The target is an acyl carrier protein from Arcobacteraceae.

Target sequence: MENVDKRVLKVLKSINSIGNFENSNNFLVDGLVDSLDIIRLITLLETEFEISINALDIVPENFDSINSIIKLINSKN

Starting nanobody, numbered sequentially along the chain: QVQLQESGGGLVQPGGSLRLSCAASGSVSGIISTGWYRQPPGKQREWVATILADGGTQYADSVKGRFAISRDNAKNTVYLQMNDLKPEDTAVYYCNAVTLLEESWGQGTQVTVSS

Computed backbone of the complex, before any changes:
């Protein structure tokens, strides 16, 4: 998947346009997203990458960084 | 932190129904999802159903069409309606809540389906 990191960042910026996601090791600790943002992020990722994110995927460590999100996306191809 | 208390388990005949309850207390506004898992005798815990903060639901294939998960926000309680129960549904049922920082689990409630 070409430019996966840029596509993930684009989705994140659509939720929080001023968030410093690139330099964050943990979005949740850094306060870049809240609980409702995670639900919205899931929907946007499903649409952007044409994947299905199941209930079992919904754990904090899958959504806390760009790298974690990329790992989740790759597990679905 | 979130605390969870399951209730509603019991002994029921095949084809019967039970409704499980999972009452949540503590930091409930941070919950992303609430789910039900079960551990059959001698087997590993398995996922049953989940309800998301936005109301979306998902079910394991083995329970689709027989079980329904729902939420009463005024009571901070999630329900699992179990219909057309079968002996293979016999298990300890656990409630689980996922927040931004952690998962929380209840103590479990026994469901036994036997004639």
């Amino acid at each position: 998947m070409e430019n996966v990191d840029k596509r993930v960042l684009k989705v994140l910026k659509s939720i929080n346009s001023i968030g410093n996601f690139e330099n964050s090791n943990n979005f949740l600790v850094d306060g870049l997203v809240d609980s409702l943002d995670i639900i919205r992020l899931i929907t946007l990722l499903e649409t952007e990458f044409e994947i299905s994110i199941n209930a079992l995927d919904i754990v904090p460590e899958n959504f806390d960084s760009i790298n974690s999100i990329i790992k989740l996306i790759n597990s679905k191809n | 932190q979130v605390q969870l208390q399951e209730s509603g388990g019991g002994l029921v005949q095949p084809g019967g129904s039970l409704r499980l309850s999972c009452a949540a207390s503590g930091s409930v506004s941070g919950i992303i999802s609430t789910g039900w898992y079960r551990q059959p005798p001698g087997k590993q815990r398995e996922w049953v159903a989940t309800i998301l903060a936005d109301g979306g639901t998902q079910y394991a294939d083995s329970v689709k069409g027989r079980f329904a998960i729902s939420r009463d926000n005024a009571k901070n309680t999630v329900y699992l309606q179990m219909n057309d129960l079968k002996p293979e549904d016999t298990a300890v049922y656990y409630c689980n809540a996922v927040t931004l920082l952690e998962e929380s689990w209840g103590q479990g409630t026994q469901v036994t389906v036997s004639s």

All the structures and binding outcomes that follow come from computation, and none has been measured.

What does Q58E do in the nanobody's CDR2? The swap is predicted to be harmful, so the starting design remains the incumbent. Gln58 lies against target Asn54 and Ala55 and hydrogen-bonds to the Ala55 backbone. Glutamate has a similar shape with a negative charge, but the mutant cannot be placed reliably on the target, leaving the cause unclear.

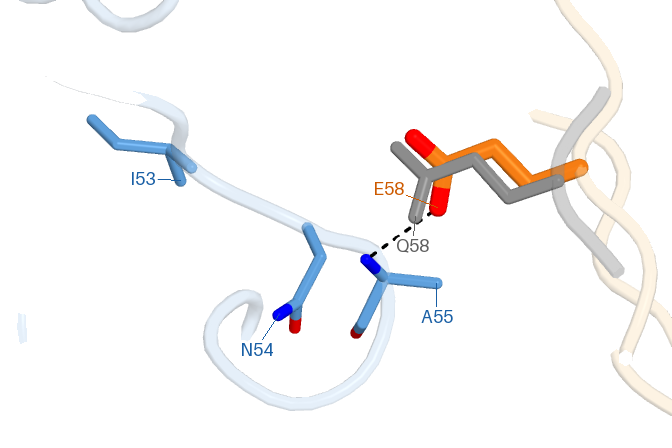
Q58E is shown near target Ile53, Asn54 and Ala55, with the old side chain gray, the new one orange and target residues blue. Throughout, dashed lines are the polar contacts of just the one model drawn; the text counts only contacts that most of the models share.

What if Q58E comes with A53I and G56R, also in CDR2? Predicted binding is stronger, and this mutant becomes the incumbent. Ile53 offers target Ile39 a larger hydrophobic side chain than alanine did, Arg56 brushes Ile39 and Thr43, and Glu58 keeps the glutamine's contacts. Binder Ile32 loses Ile39, and Trp47 loses Ala55. Since Q58E fared poorly alone, one or both of its companions probably supply the gain.

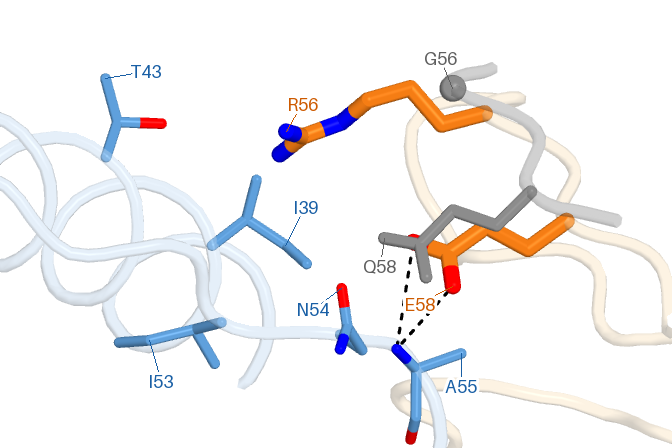
Q58E and G56R appear with target Ile39, Thr43, Ile53, Asn54 and Ala55.

How do I32D in CDR1 and D54K in CDR2 fare? They are expected to reduce affinity sharply and are dropped. In the incumbent, Ile32 rests on target Ser35 and Ile38, and Asp54 on Ile39. The mutant has no dependable pose. A charge beside hydrophobic Ile38 could be costly, though the charge reversal at 54 may also matter.

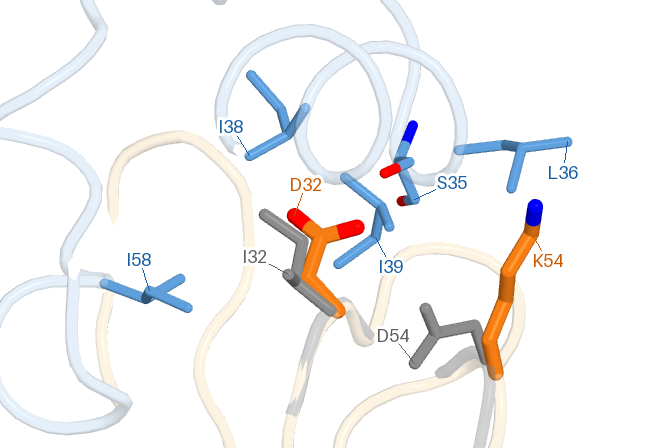
I32D and D54K are laid onto the earlier design's pose, near target Ser35, Leu36, Ile38, Ile39 and Ile58.

What comes of G30D in CDR1 with E102G in CDR3? The pair is expected to help, and both swaps carry forward. The backbone hydrogen bond to target Ser35 passes from binder residue 30 to Ser29, and binder Ile53 now reaches Ser35 too. Residue 102 grazes Pro60 before and after, while binder Tyr37 and Leu101 lose target Leu56 and Leu28, respectively. Moving a glycine from one loop to another may adjust the fit, but neither swap can claim the credit.

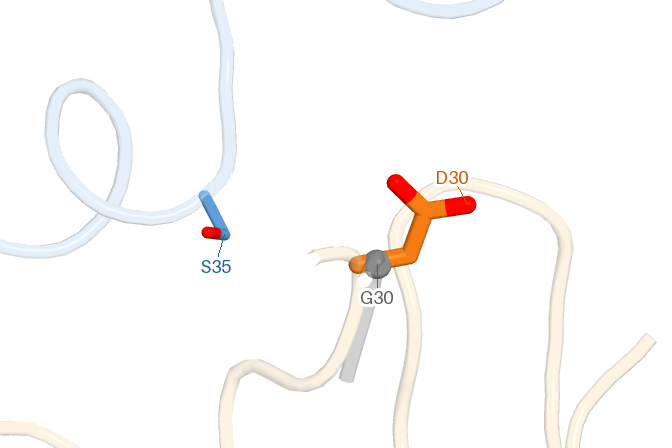
G30D is drawn beside target Ser35.

What happens with I32W and I53V? Predicted binding is weaker, so the incumbent stays. Trp32 keeps target Ser35 and Ile38, adds a hydrogen bond to Ser35, and spreads to Leu28, Ile58, Val59 and Pro60. The shorter Val53 holds Ile39 but gives up Ser35 and Leu36, and binder Leu100 also loses Ser35. The ring's wider reach may come at the expense of the fit around it.

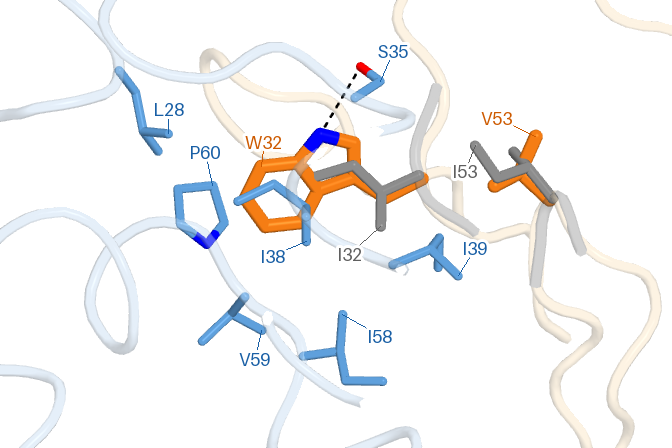
I32W and I53V are shown among target Leu28, Ser35, Ile38, Ile39, Ile58, Val59 and Pro60.

And D30G, I53V and R56G together? This mutant is predicted to be very harmful and is set aside. In the incumbent, Arg56 has come to form a salt bridge with target Glu46, which glycine cannot make. Val53 loses target Ser35, as do binder Ser29 and Leu100, while Gly30 only skims it. The missing charge pair and the looser hold on Ser35 are both plausible causes.

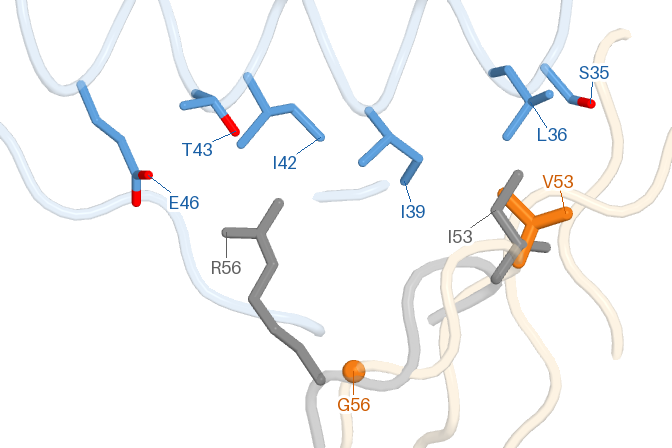
I53V and R56G appear with target Ser35, Leu36, Ile39, Ile42, Thr43 and Glu46.

What about D30H with the CDR3 swaps V98Y and L100I? They are expected to hurt badly, and none is kept. Before the swaps, Asp30 lightly touches target Ser35, Val98 skirts Ile58, Val59 and Pro60, and Leu100 sits against Asp34 and Ser35. Afterward, no convincing pose emerges. Tyrosine may be too bulky, or isoleucine branched in the wrong place, but the effects cannot be separated.

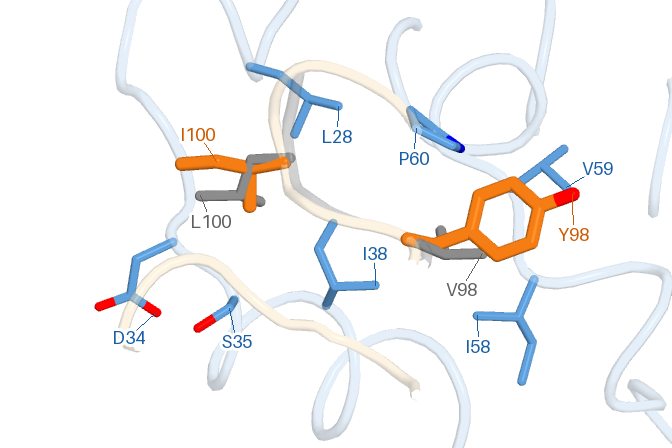
L100I and V98Y are drawn with target Leu28, Asp34, Ser35, Ile38, Ile58, Val59 and Pro60.

What does I32H do by itself? Predicted binding is far weaker, and the incumbent keeps Ile32. The isoleucine fits against target Ser35 and Ile38, whereas the histidine mutant finds no reliable placement. This lone swap shows that the position matters, and suggests that a flat, polar ring is a poor substitute for an aliphatic side chain here.

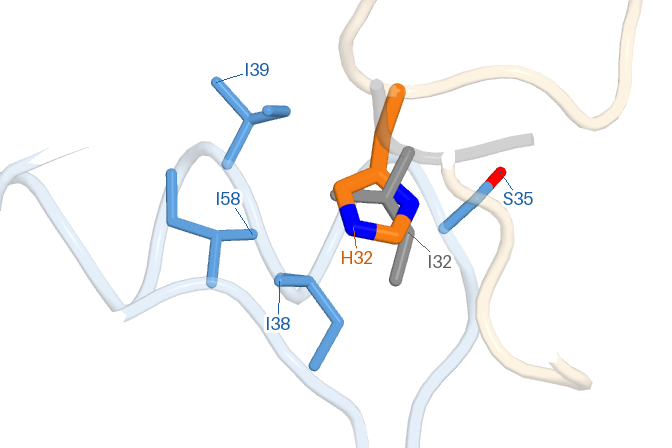
I32H is shown near target Ser35, Ile38, Ile39 and Ile58.

How does a mutant with S29P, D30N and L52I compare? It is expected to reduce affinity and goes no further. Pro29 preserves the backbone hydrogen bond to target Ser35, and Asn30 adds another. In CDR2, Leu52 bridges target Ile39 and Ile58, but Ile52 trades Ile39 for Ala55. That lost hydrophobic contact may outweigh the added bond, or proline may strain CDR1.

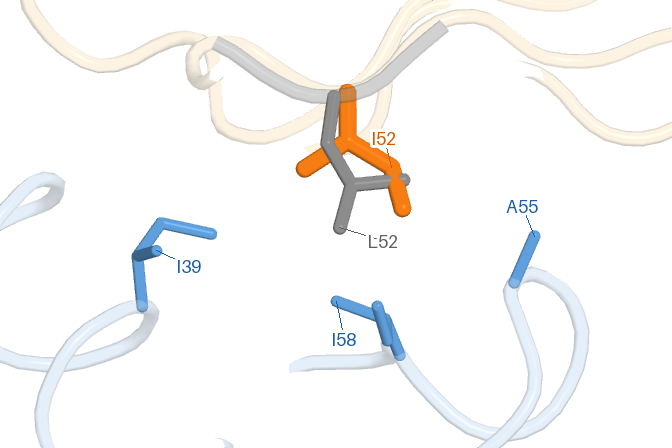
L52I appears with target Ile39, Ala55 and Ile58.

What is the effect of I31S, L52F and I53L? The combination is predicted to be harmful, leaving the incumbent in place. Phe52 keeps target Ile39 and Ile58 and adds Ala55, and Leu53 meets the same residues as isoleucine. Around target Ser35, Ser31 loses a faint contact, binder Leu100 slips away, and the backbone hydrogen bond shifts from Ser29 to Asp30. These mixed changes offer no clear explanation.

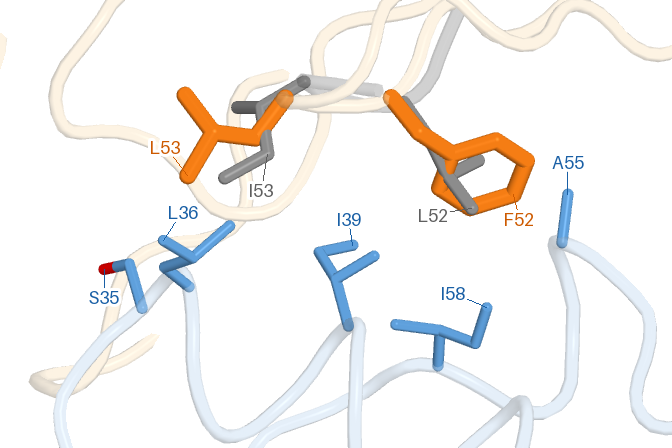
I53L and L52F are drawn with target Ser35, Leu36, Ile39, Ala55 and Ile58.

What follows from T50K in CDR2? This swap is expected to hurt severely and is discarded. Thr50 nestles against target Ala55, while the lysine mutant's position on the target is uncertain. A long, charged side chain probably finds neither room nor a polar partner beside target Ala55 and Leu56.

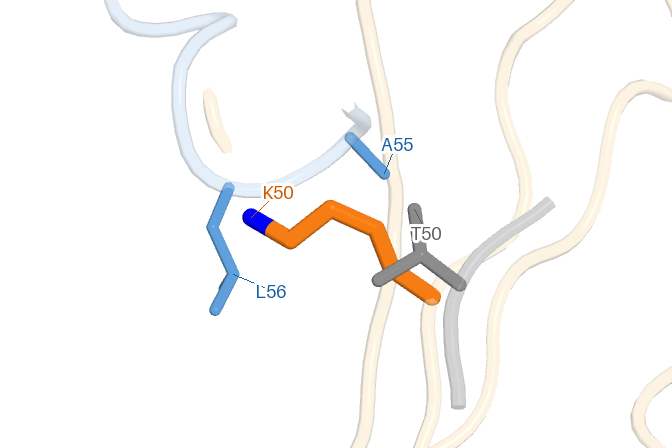
T50K is shown next to target Ala55 and Leu56.

What does L101F change in CDR3? It is expected to enhance affinity, making this mutant the incumbent. Leu101 has no consistent target contact in the preceding design, but Phe101 lies against target Leu28. The larger ring plausibly buries more hydrophobic surface there, and the gain belongs to this swap alone.

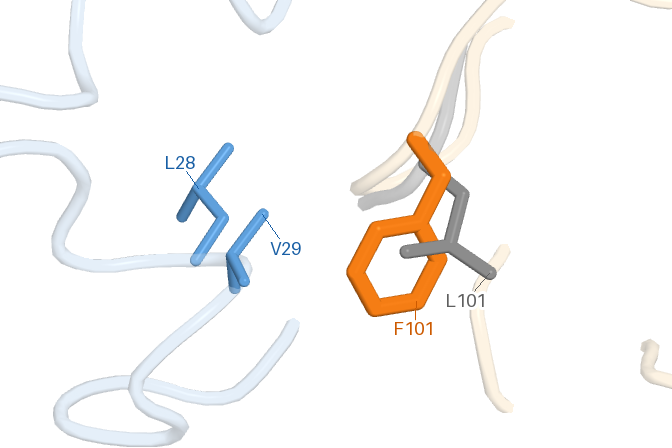
L101F appears beside target Leu28 and Val29.

How about V28I in CDR1 with E103Q in CDR3? The pair is predicted to be helpful, and both swaps join the incumbent. Binder residue 28 makes no lasting target contact either way, and Gln103 only just reaches target Val59, which Glu103 did not. Removing a negative charge near a hydrophobic residue might help, but such slim contacts explain little.

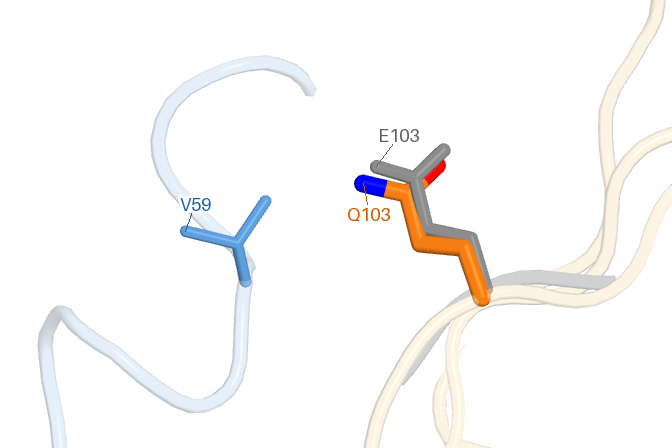
E103Q is drawn with target Val59.

Where do D30Q, I53V and E58L lead? Predicted binding is weaker, and the swaps are not retained. Leu58 still touches target Ala55 but loses Asn54, and its nonpolar side chain cannot make the hydrogen bond to the Ala55 backbone. Val53 and binder Leu100 lose Ser35, which Gln30 merely brushes. New contacts from binder Tyr37, Trp47 and Arg56 apparently fail to compensate.

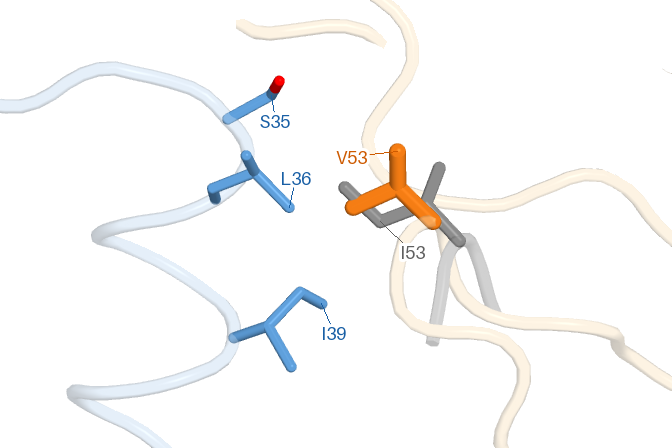
I53V is shown against target Ser35, Leu36 and Ile39.

What results from I53N and Q103I? The two are expected to hurt, so the incumbent is unchanged. Binder Ile53 spans target Ser35, Leu36 and Ile39, while Asn53 retains only Ile39. Residue 103 stays in glancing contact with Val59. The likelier cause is the polar amide on a largely hydrophobic stretch of helix, although it is not tested alone.

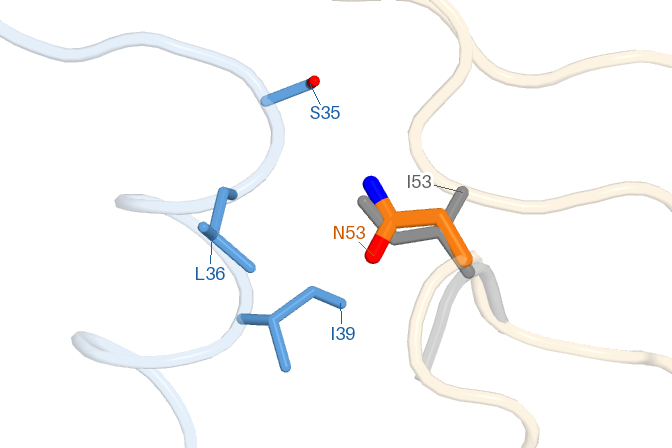
I53N appears with target Ser35, Leu36 and Ile39.

What do I32F and L100P do together? They are predicted to be strongly harmful and are left behind. Phe32 keeps target Ser35 but exchanges Ile38 for Ile58 and Pro60. Pro100 leaves Asp34 and Ser35 for Leu28, while binder Val98 and Phe101 gain Pro60 and Val29, respectively. The loops seem to settle differently, weakening their grip on the start of the Ser35 helix.

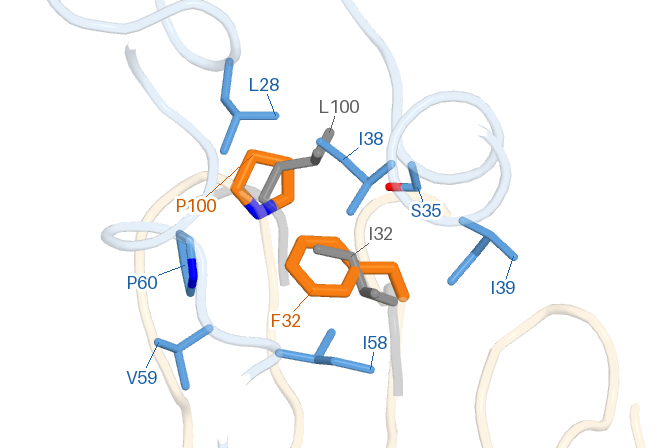
I32F and L100P are drawn among target Leu28, Ser35, Ile38, Ile39, Ile58, Val59 and Pro60.

And I53L paired with L100Y? Predicted binding is much weaker, and the incumbent stands. Leu53 loses target Leu36. Tyr100 keeps Asp34 and Ser35, extends to Leu28, Val33 and Ile38, and hydrogen-bonds to the backbone of Val33, Asp34 and Ser35. These contacts do not account for so large a drop, a reminder that touching more of the target need not improve a design.

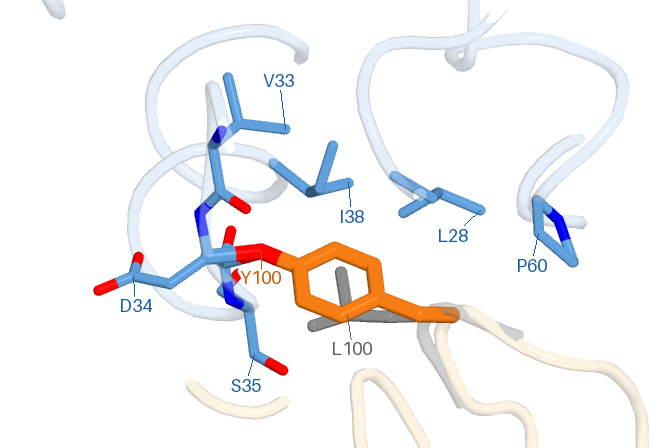
L100Y is shown with target Leu28, Val33, Asp34, Ser35, Ile38 and Pro60.

What if F101L and G102E restore the starting residues at those positions? The reversal is expected to reduce affinity, so Phe101 and Gly102 stay. Leu101 touches target Leu28 and Val29 this time, and Glu102 grazes Pro60 just as glycine does. The contacts do not explain the loss, but it agrees with the earlier predicted benefit of phenylalanine at 101.

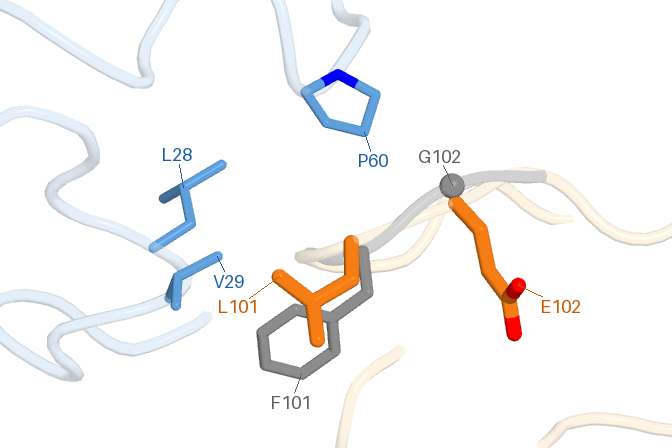
F101L and G102E appear near target Leu28, Val29 and Pro60.

What does S29L do in CDR1? It is predicted to be harmless but no real improvement, so Ser29 remains. Leu29 makes the same hydrogen bond to target Ser35, and elsewhere binder Arg56 gains one to Thr43. Because residue 29 bonds through its backbone, its side chain probably matters little.

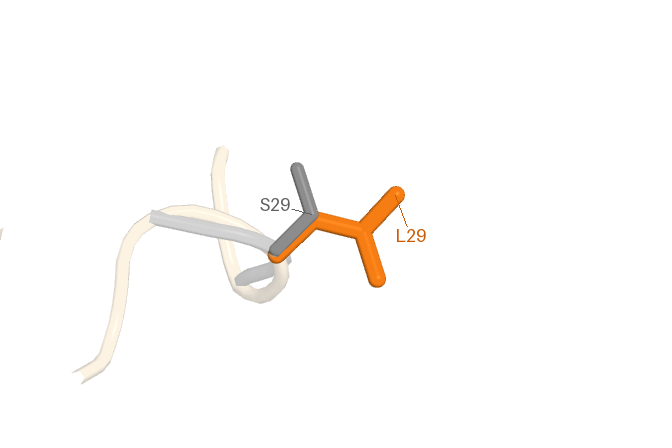
S29L is shown with no target residue close enough to draw.

The best design overall carries V28I, G30D, A53I, G56R, Q58E, L101F, E102G and E103Q. Its predicted binding is far stronger than the starting nanobody's, and its interface is modelled with confidence.

Final sequence: QVQLQESGGGLVQPGGSLRLSCAASGSISDIISTGWYRQPPGKQREWVATILIDGRTEYADSVKGRFAISRDNAKNTVYLQMNDLKPEDTAVYYCNAVTLFGQSWGQGTQVTVSS

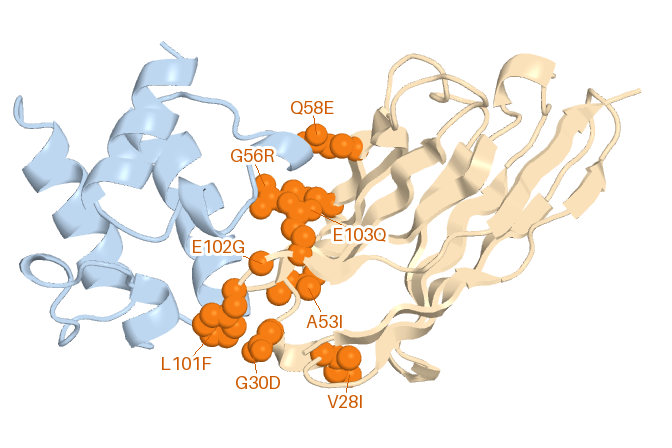
The final complex shows the target in pale blue and the binder in pale orange, with side chains that differ from the start as orange spheres.

So what does this target want from a binder? The predictions favor aliphatic side chains around the helix bearing target Ser35, Leu36, Ile38 and Ile39. Binder Ile32 covers Ser35 and Ile38, Ile53 spans Ser35, Leu36 and Ile39, Leu52 links Ile39 to Ile58, and Leu100 meets Asp34 and Ser35. Binder Asp54 also rests on Ile39. On the flanks, the predictions favor aromatic Phe101 against target Leu28 and compact Thr50 against Ala55, with framework Trp47 on Leu56.

The favored polar links are a backbone hydrogen bond from CDR1 to target Ser35, a salt bridge from Arg56 to target Glu46, and a side chain at 58 that can hydrogen-bond to the target Ala55 backbone.

The clearest swaps to avoid are histidine at binder position 32 and lysine at 50, each predicted to be very harmful alone. Glutamate at 58 succeeds only alongside other swaps. Every other mutant that replaces Ile32, Leu52, Ile53, Arg56 or Leu100 also has weaker predicted binding, though each carries several swaps, so those preferences are less certain.